# Reviewing nanobody mutations against a DUF4296 domain

The target was a DUF4296 domain-containing protein from Chitinophagaceae, and the sequence used may represent just one of its domains. The site was a largely helical surface mixing aromatic and charged side chains. The binder was a 114-residue nanobody (VHH).

Target sequence: MRFLFLSLFFLFSCSGEVPKGVLPPKKMEAVLYDVIRADEWVDFASLQDSTFRKFSKRTALYDSVFRLHSISKDDYRKSMSFYQGRPDLLKEILGSLKAKSDTALKRLNDTTKHL

Starting binder: DVQLQESGGGLVQAGGSLRLSCAASGSISDFESTGWWRQAPGKEREFVARIDYFEITTLADSVKGRFTISIDSAENTLALQMNRLKPEDTAVYYCFAEDDDGYWGQGTQVTVSS

Folding the sequences together gives this model.
């Protein structure tokens, strides 16, 4: 009976309780992953070529991420404001992003070895 | 070549309000961040407020609850609404914008009399 209440609590409380107009946690995670990757790409490419920023704006990459995920900048802003007020939920998203980032780095290294 | 021009400074009594504006060459909303810094006589320039590309705002503790930063898309300006002004808010206020480099305005004087 204890485990049944725990299962209902997990199903009931964890997945469906974001305000209207806020991206659900899995969608927010996917968007934030690509925003972080856009930042990392700009920083990396700028180190390789000091003229890179003349041809590619960081903000244009953010807009491309928003288009990819079919969201607006305003959707992102509202969602980030919500998650910043919910550090419990933000911590779960950031933990998942770290795991995805570590896995992606391992896959990239393997691909580079075979090329 | 980014140029920033502040306006809206002046003399106001303590408890009063002022609204500062900053116009940029090009679109104000396209910077990675924009904001306000201030420098009182004989003091170091200090941070006041910032709004990033996502329109997420950060304010210094000394102005929270009194100042609001925003982008006015219709006027293509960065704004600082300053309420409940204190003599300690007396300073030259500088608009700052950041892309690859940082850009400063010339500053606008705000004077709050007792």
């Amino acid at each position: 009976m204890r485990f049944l209440f725990l299962s209902l609590f997990f199903l009931f409380s964890c997945s469906g309780e974001v305000p209207k107009g806020v991206l659900p946690p899995k969608k927010m995670e996917a968007v934030l992953y690509d925003v972080i990757r856009a930042d990392e790409w700009v920083d990396f490419a700028s180190l390789q070529d000091s003229t890179f920023r003349k041809f590619s704006k960081r903000t244009a990459l953010y807009d491309s991420v928003f288009r990819l995920h079919s969201i607006s900048k305003d959707d992102y802003r509202k969602s980030m404001s919500f998650y910043q007020g919910r550090p419990d939920l933000l911590k779960e998203i950031l933990g998942s992003l770290k795991a995805k980032s570590d896995t992606a780095l391992k896959r990239l290294n393997d691909t580079t070895k075979h090329l | 070549d980014v140029q920033l021009q502040e306006s809206g400074g002046g003399l106001v009594q303590a408890g009063g309000s002022l609204r500062l504006s900053c116009a940029a060459s090009g679109s104000i909303s396209d910077f990675e961040s924009t904001g306000w810094w201030r420098q009182a006589p004989g003091k170091e320039r200090e941070f006041v407020a910032r709004i990033d590309y996502f329109e997420i705002t950060t304010l210094a503790d000394s102005v929270k609850g009194r100042f609001t930063i925003s982008i006015d898309s219709a006027e293509n300006t960065l704004a600082l609404q300053m309420n409940r002004l204190k003599p300690e808010d007396t300073a030259v206020y500088y608009c700052f914008a950041e892309d690859d480099d940082g850009y400063w305005g010339q500053g606008t004087q705000v004077t709050v009399s007792s």

Numbering runs sequentially along each chain and follows no antibody scheme. All structures and binding effects were computed with a model, and none was measured.

In the starting complex, the binder's CDR2 placed Y53 against target T59, Y62, D63 and K73, F54 against target Y62, F66 and Y76, and I56 against target M80. E32 in CDR1 formed salt bridges with target R53 and R58, and D100 in CDR3 also paired with R53. Each mutant was made from, and compared with, the incumbent, the best design up to that point.

## I56L and E98K

Binder I56 rested on target M80, while E98 in CDR3 had no lasting contact. Against the incumbent, the predicted binding advantage went to the mutant, and both mutations were kept.

L56 reached target R77 and S81 as well as M80. K98 stayed out of contact, and binder E32 lost its salt bridge to target R53. Leucine branches farther from the backbone than isoleucine and may have fitted this helix better, but neither mutation was tested alone.

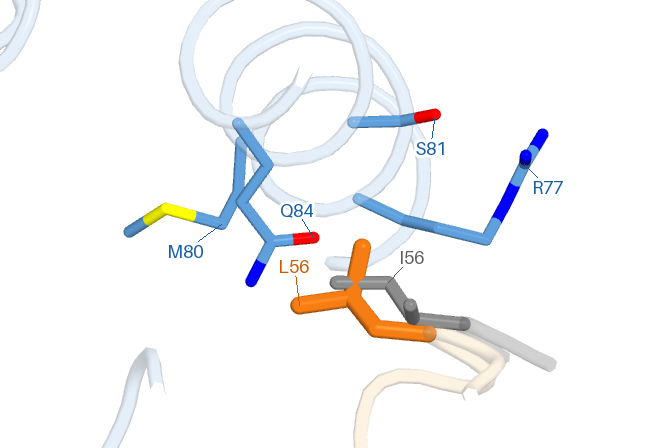
I56L beside target R77, M80, S81 and Q84, with the old side chain gray, the new one orange and target residues blue. Only one of the repeated predictions is pictured each time, with dashes for its possible hydrogen bonds; the text goes by what most predictions agree on, which may be fewer bonds.

## Y53H

Binder Y53 now lay against target F55, T59, Y62 and K73, with a backbone hydrogen bond to K73. The histidine mutant was predicted to perform worse than the incumbent and was dropped.

H53 kept F55, T59 and Y62 but lost K73. Binder D30, F54 and D99 gained contacts with target S56, K73 and the F55 backbone, respectively, without making up the difference. The smaller, more polar ring probably filled the space less well.

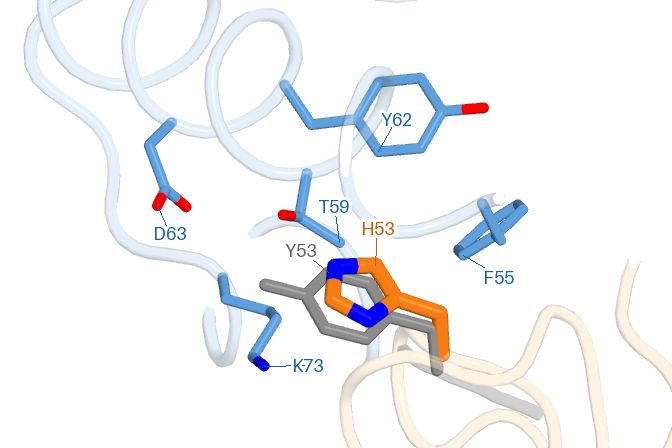
Y53H among target F55, T59, Y62, D63 and K73.

## E32D and Y53R

Binder E32 leaned on target F55, and Y53 spanned the patch from F55 to K73. With both replaced, the binder was expected to bind far worse, and the incumbent stayed.

The model found no reliable pose, so new contacts could not be read. Arginine near target K73 was a plausible liability, though the shorter acid at position 32 may also have mattered.

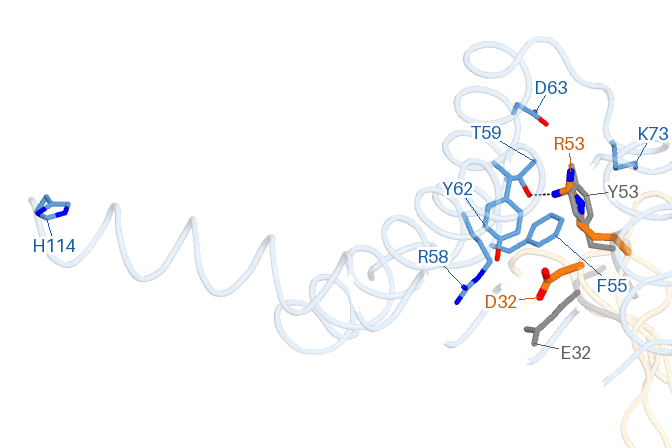
Y53R and E32D with nearby target residues, including F55, R58, Y62 and K73.

## Y53E

Glutamate alone replaced the binder tyrosine that touched target F55, T59, Y62 and K73. The predicted comparison favored the incumbent by a wide margin.

The mutant's placement was too uncertain to interpret. An acid might in principle pair with K73, but losing the ring and putting a charge near target D63 probably cost more.

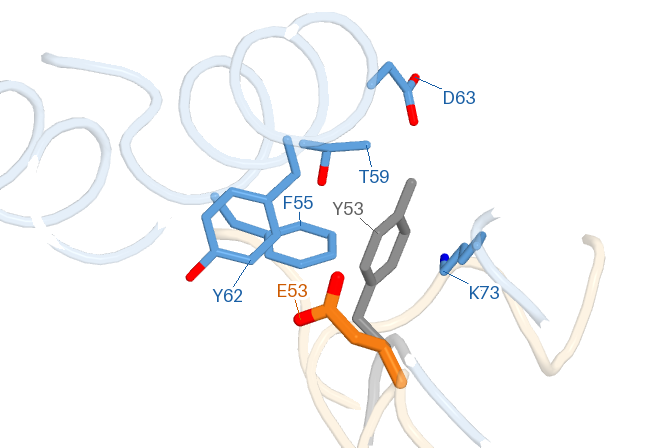
Y53E with target F55, T59, Y62, D63 and K73.

## D30I and Y53D

Binder D30 only grazed target F55, whereas Y53 packed on it and on T59, Y62 and K73. This mutant performed far worse than the incumbent in the model and was discarded.

Again no dependable pose emerged. Aspartate is short and charged, an unlikely substitute for an aromatic ring, but the effect of D30I could not be separated.

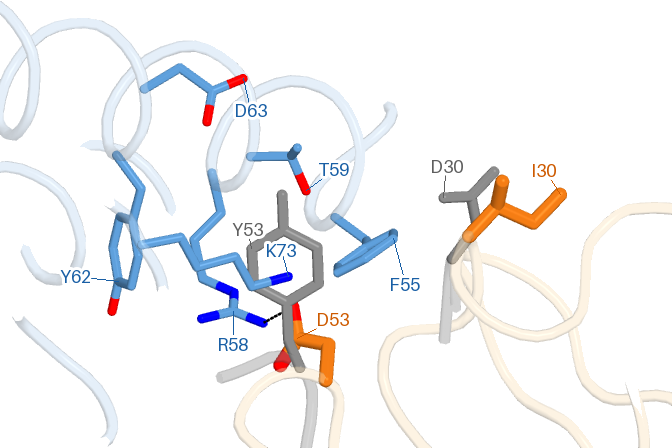
Y53D and D30I near target F55, R58, T59, Y62, D63 and K73.

## R50G

Binder R50 in CDR2 had no persistent contact with the target. With glycine there, predicted binding was about the same, and the mutation was not kept.

G50 made no contact either, suggesting that the arginine contributed little to this interface.

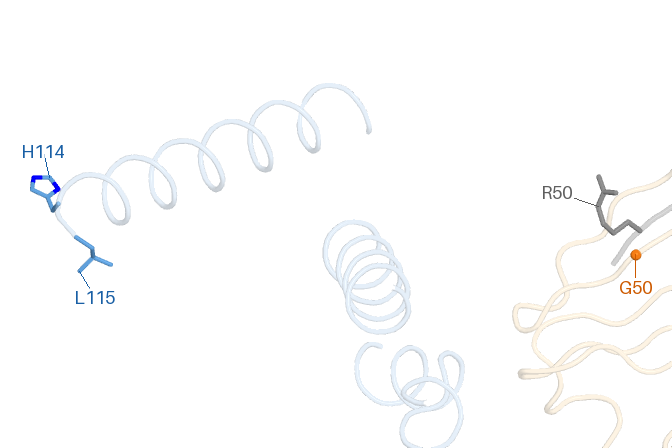
R50G with target H114 and L115.

## T57P

Binder T57, next to L56 in CDR2, also lacked a stable target contact. The computed advantage went to the mutant, which became the incumbent.

P57 stayed off the target, but binder S29 gained a backbone hydrogen bond to target K73. Proline restricts the backbone and may have steadied CDR2 in a useful shape, although the contacts did not establish this.

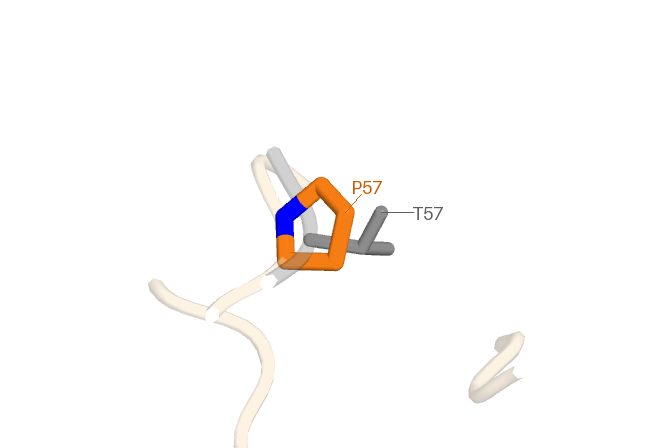
T57P, with no target residue close enough to be drawn.

## E55G

Binder E55 in CDR2 packed against target R77. The glycine mutant was predicted to perform far worse than the incumbent and was rejected.

G55 merely brushed target R77 and Q84. Binder L56 lost R77 and S81, and Y53's backbone hydrogen bond moved from target K73 to R77. Binder D30 gained a salt bridge to target K73, and F54 reached target V35. In this background, the penalty may have come more from the rearranged CDR2 contacts than from the missing glutamate itself.

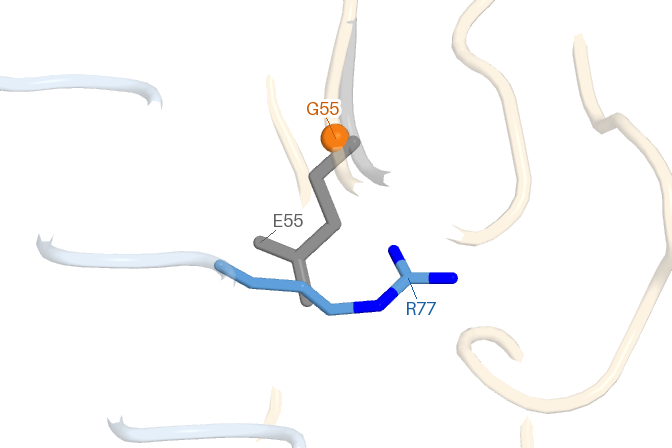
E55G near target R77, with the old binder laid onto the new pose.

## Y53Q

Binder Y53 still covered target F55, T59, Y62 and K73. With glutamine in its place, the binder was expected to bind far worse, so tyrosine stayed.

Q53 kept the backbone hydrogen bond to K73 but packed only on Y62. Binder S29 lost its bond to K73, D100 moved from target K54 to R53, and F54 and D99 picked up target K73 and F55. That a neutral residue also fell short suggested the ring's broad packing surface was what mattered.

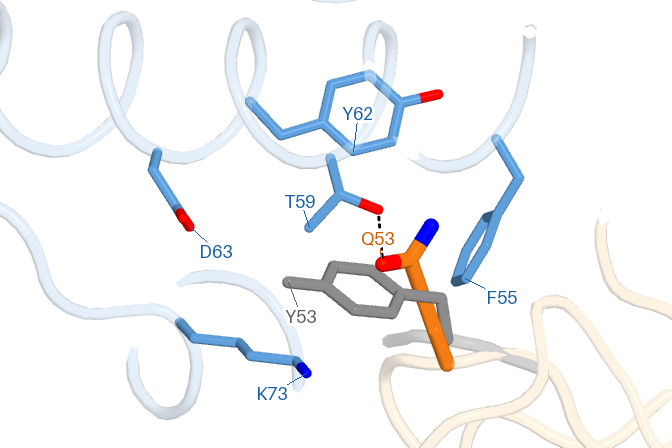
Y53Q among target F55, T59, Y62, D63 and K73.

## F31I

Binder F31 in CDR1 made only glancing contact with target F55. The predicted advantage lay with the mutant, and I31 was carried forward.

I31 touched F55 just as lightly, while neighboring D30 gained a salt bridge to target K73. The smaller side chain may have let CDR1 settle differently, since its own contacts did not explain the gain.

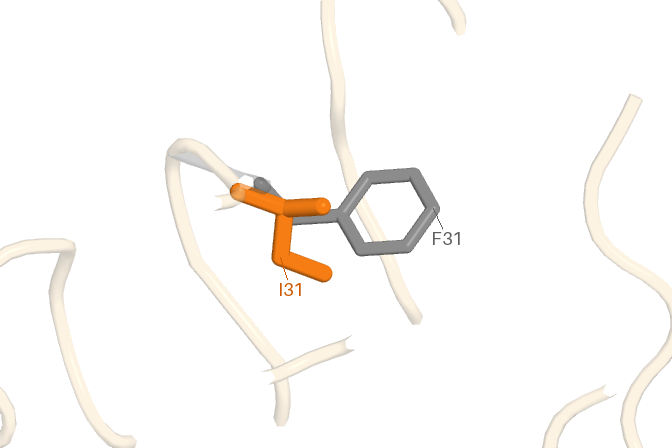
F31I, with no target residue near enough to appear.

## S29R and E32K

Binder S29 had no regular contact in this incumbent, and E32 packed on target F55. The double mutant performed far worse in the prediction and was set aside.

R29 skimmed target K73, K32 still packed on F55, and binder D30 lost its salt bridge to K73. Added positive charge probably suited this lysine- and arginine-rich surface poorly, though neither mutation could be blamed individually.

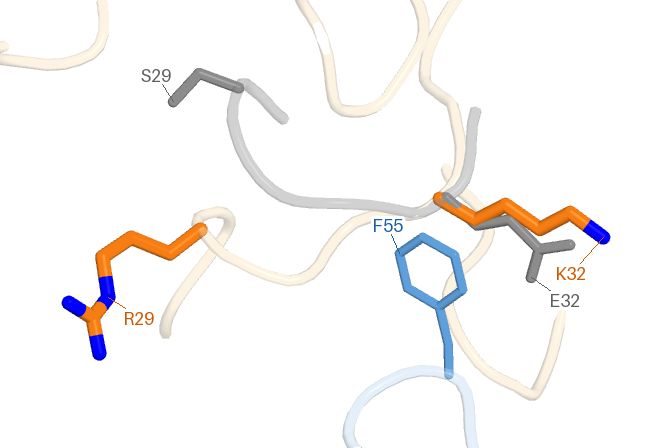
E32K and S29R with target F55.

## E55G in the I31 background

Binder E55, still against target R77, was again replaced by glycine. This time predicted binding was about the same, and the incumbent was retained.

G55 had little contact with R77, but the earlier rearrangement did not recur. The glutamate's value therefore appeared to depend on whether the surrounding contacts held without it.

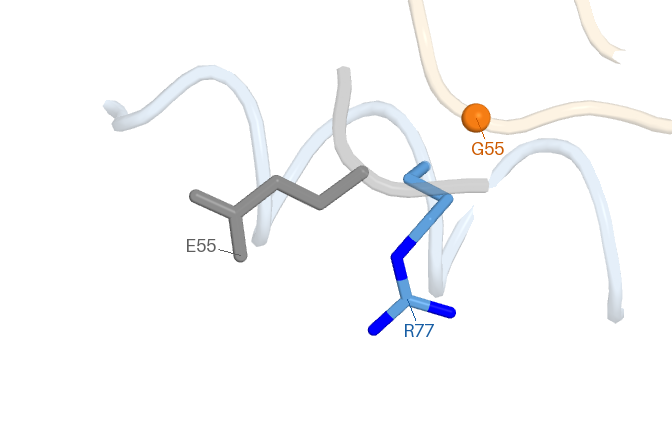
E55G beside target R77.

## Y53Q in the I31 background

Glutamine again replaced binder Y53, which retained its contacts with target F55, T59, Y62 and K73. The modelled comparison strongly favored the incumbent, which stayed.

No trustworthy pose was obtained. The need for the ring seemed to persist across backgrounds.

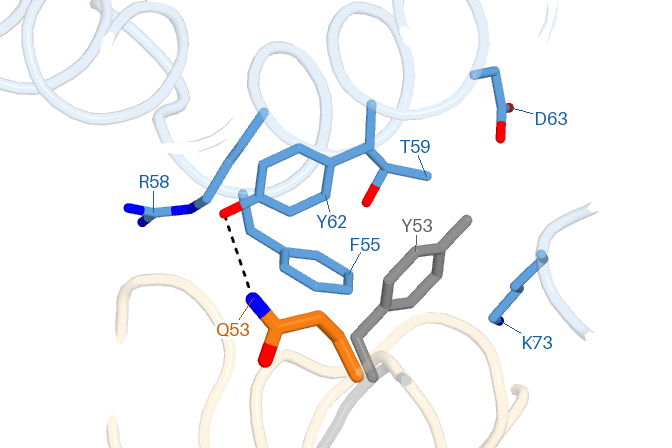
Y53Q with target F55, R58, T59, Y62, D63 and K73.

## D100E

Binder D100 packed on target K54 and hydrogen-bonded to the backbone of target F55. The glutamate mutant was predicted to perform worse than the incumbent and was not kept.

E100 preserved both interactions, but binder D30 lost its salt bridge to target K73. The longer side chain may have nudged the binder, though the local contacts offered no clear explanation.

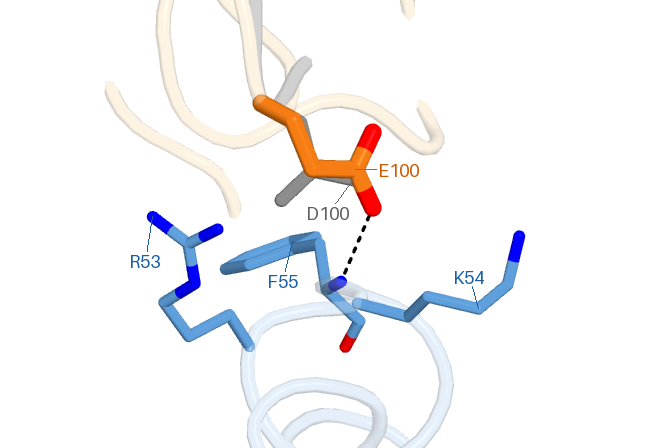
D100E near target R53, K54 and F55, with the old binder laid onto the new pose.

## E32D and Y53R in the I31 background

Binder E32 still touched target F55, and Y53 occupied its usual patch around target Y62. With this pair of mutations, expected binding was again far worse, and the incumbent stood.

The model could not place the mutant with confidence. This fitted the other losses of Y53 and left the effect of E32D unresolved.

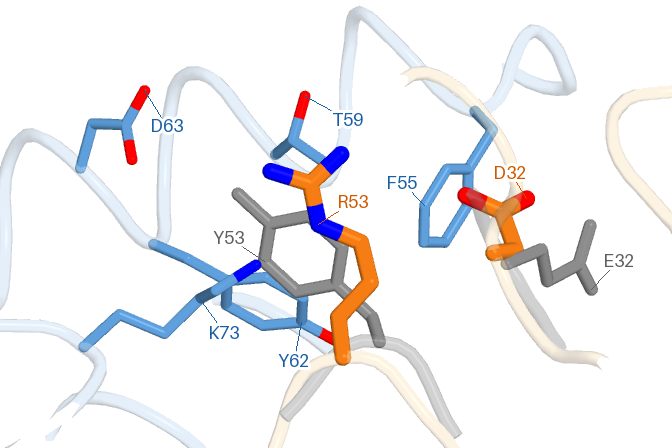
Y53R and E32D near target F55, T59, Y62, D63 and K73, with the mutant laid onto the earlier design's pose.

## I31L

Binder I31 had only marginal contact with target F55. The computed comparison with leucine was a tie, so isoleucine stayed.

L31 was equally peripheral. Binder D30 lost its salt bridge to target K73 without an evident penalty, suggesting that this bridge alone did not decide the outcomes.

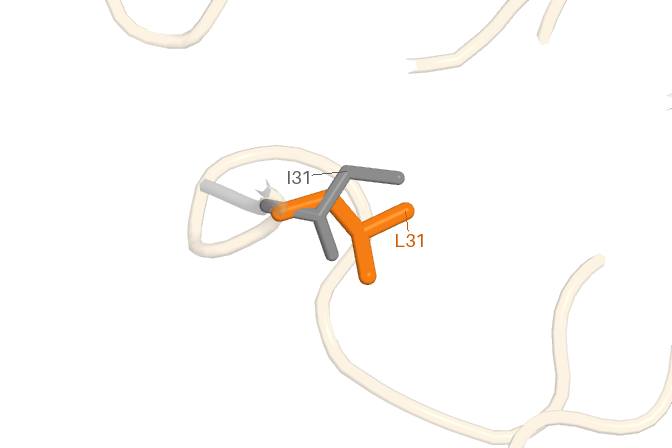
I31L, with no target residue within drawing range.

## D100Q

Binder D100 lay against target K54 and bonded to the target F55 backbone. The glutamine mutant performed worse than the incumbent in the model and was dropped.

Q100 only grazed target R53 and K54, and both the backbone bond and binder D30's bridge to target K73 disappeared. In this pose, a longer, neutral side chain apparently fitted less well than aspartate.

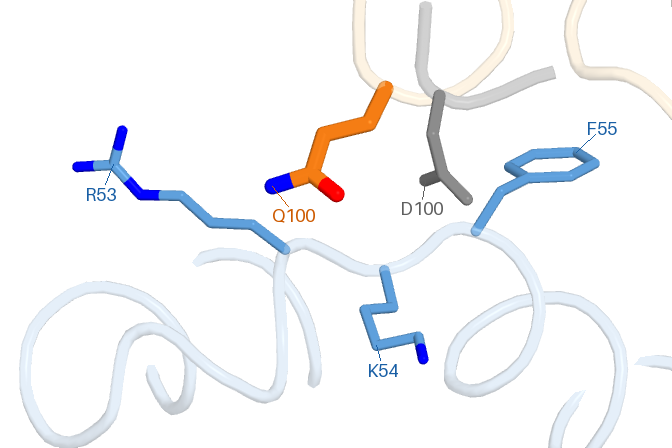
D100Q beside target R53, K54 and F55.

## I31L and D100Q

These mutations were combined, replacing binder I31, which brushed target F55, and D100, which engaged target K54 and the F55 backbone. With both in place, the binder was predicted to bind better, and it became the incumbent.

The pose shifted. Q100 hydrogen-bonded to the backbone of target R53, and L31 lightly touched target T59. Binder E32 and Y53 left target F55, with E32 forming a salt bridge to target R58 and Y53 a hydrogen bond to target D63. Binder D30's bridge to target K73 was lost. Neither mutation had helped alone, so the gain probably came from the pose they allowed together.

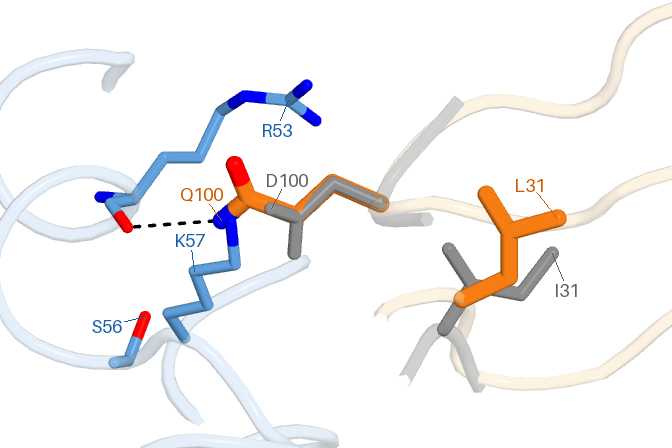
D100Q and I31L near target R53, S56 and K57, with the old binder laid onto the new pose.

## The resulting design and the target's preferences

The best design overall carried F31L, I56L, T57P, E98K and D100Q. Its modelled interface was confident, and its predicted binding was far better than the starting nanobody's.

Final binder: DVQLQESGGGLVQAGGSLRLSCAASGSISDLESTGWWRQAPGKEREFVARIDYFELPTLADSVKGRFTISIDSAENTLALQMNRLKPEDTAVYYCFAKDQDGYWGQGTQVTVSS

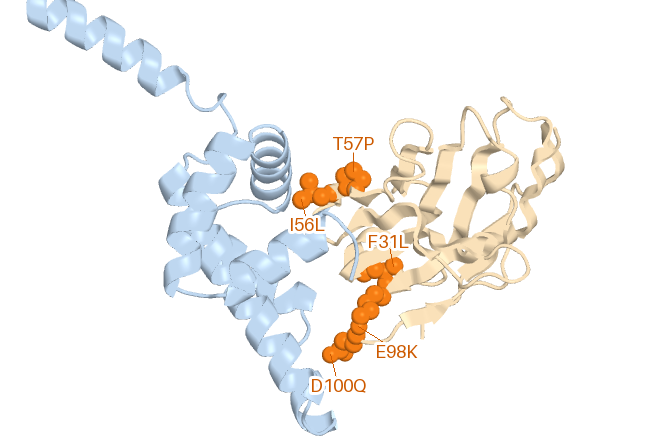
The whole final complex, with the target pale blue, the binder pale orange and side chains that differ from the start shown as orange spheres.

The predictions favored an aromatic and hydrophobic CDR2 center. The clearest preference was for tyrosine at binder position 53, packing on target T59, Y62, D63 and K73 and hydrogen-bonding to D63, with a backbone bond to K73. Binder F54, never mutated, covered target Y62, F66 and Y76. Leucine at 56 lay across target R77, M80 and S81, and proline at 57 appeared to help indirectly.

Around that center, the favored design met target arginines with acids, binder E32 pairing with R58 and D101 with R53. Position 31 did better with an aliphatic residue than with phenylalanine, and glutamine at 100, bonded to the target R53 backbone, was favored only alongside L31.

The predictions argued against replacing Y53 with smaller, polar or charged residues, making CDR1 more basic through S29R with E32K, or changing D100 alone to glutamate or glutamine. Glycine at binder position 55 was at best neutral and could be costly.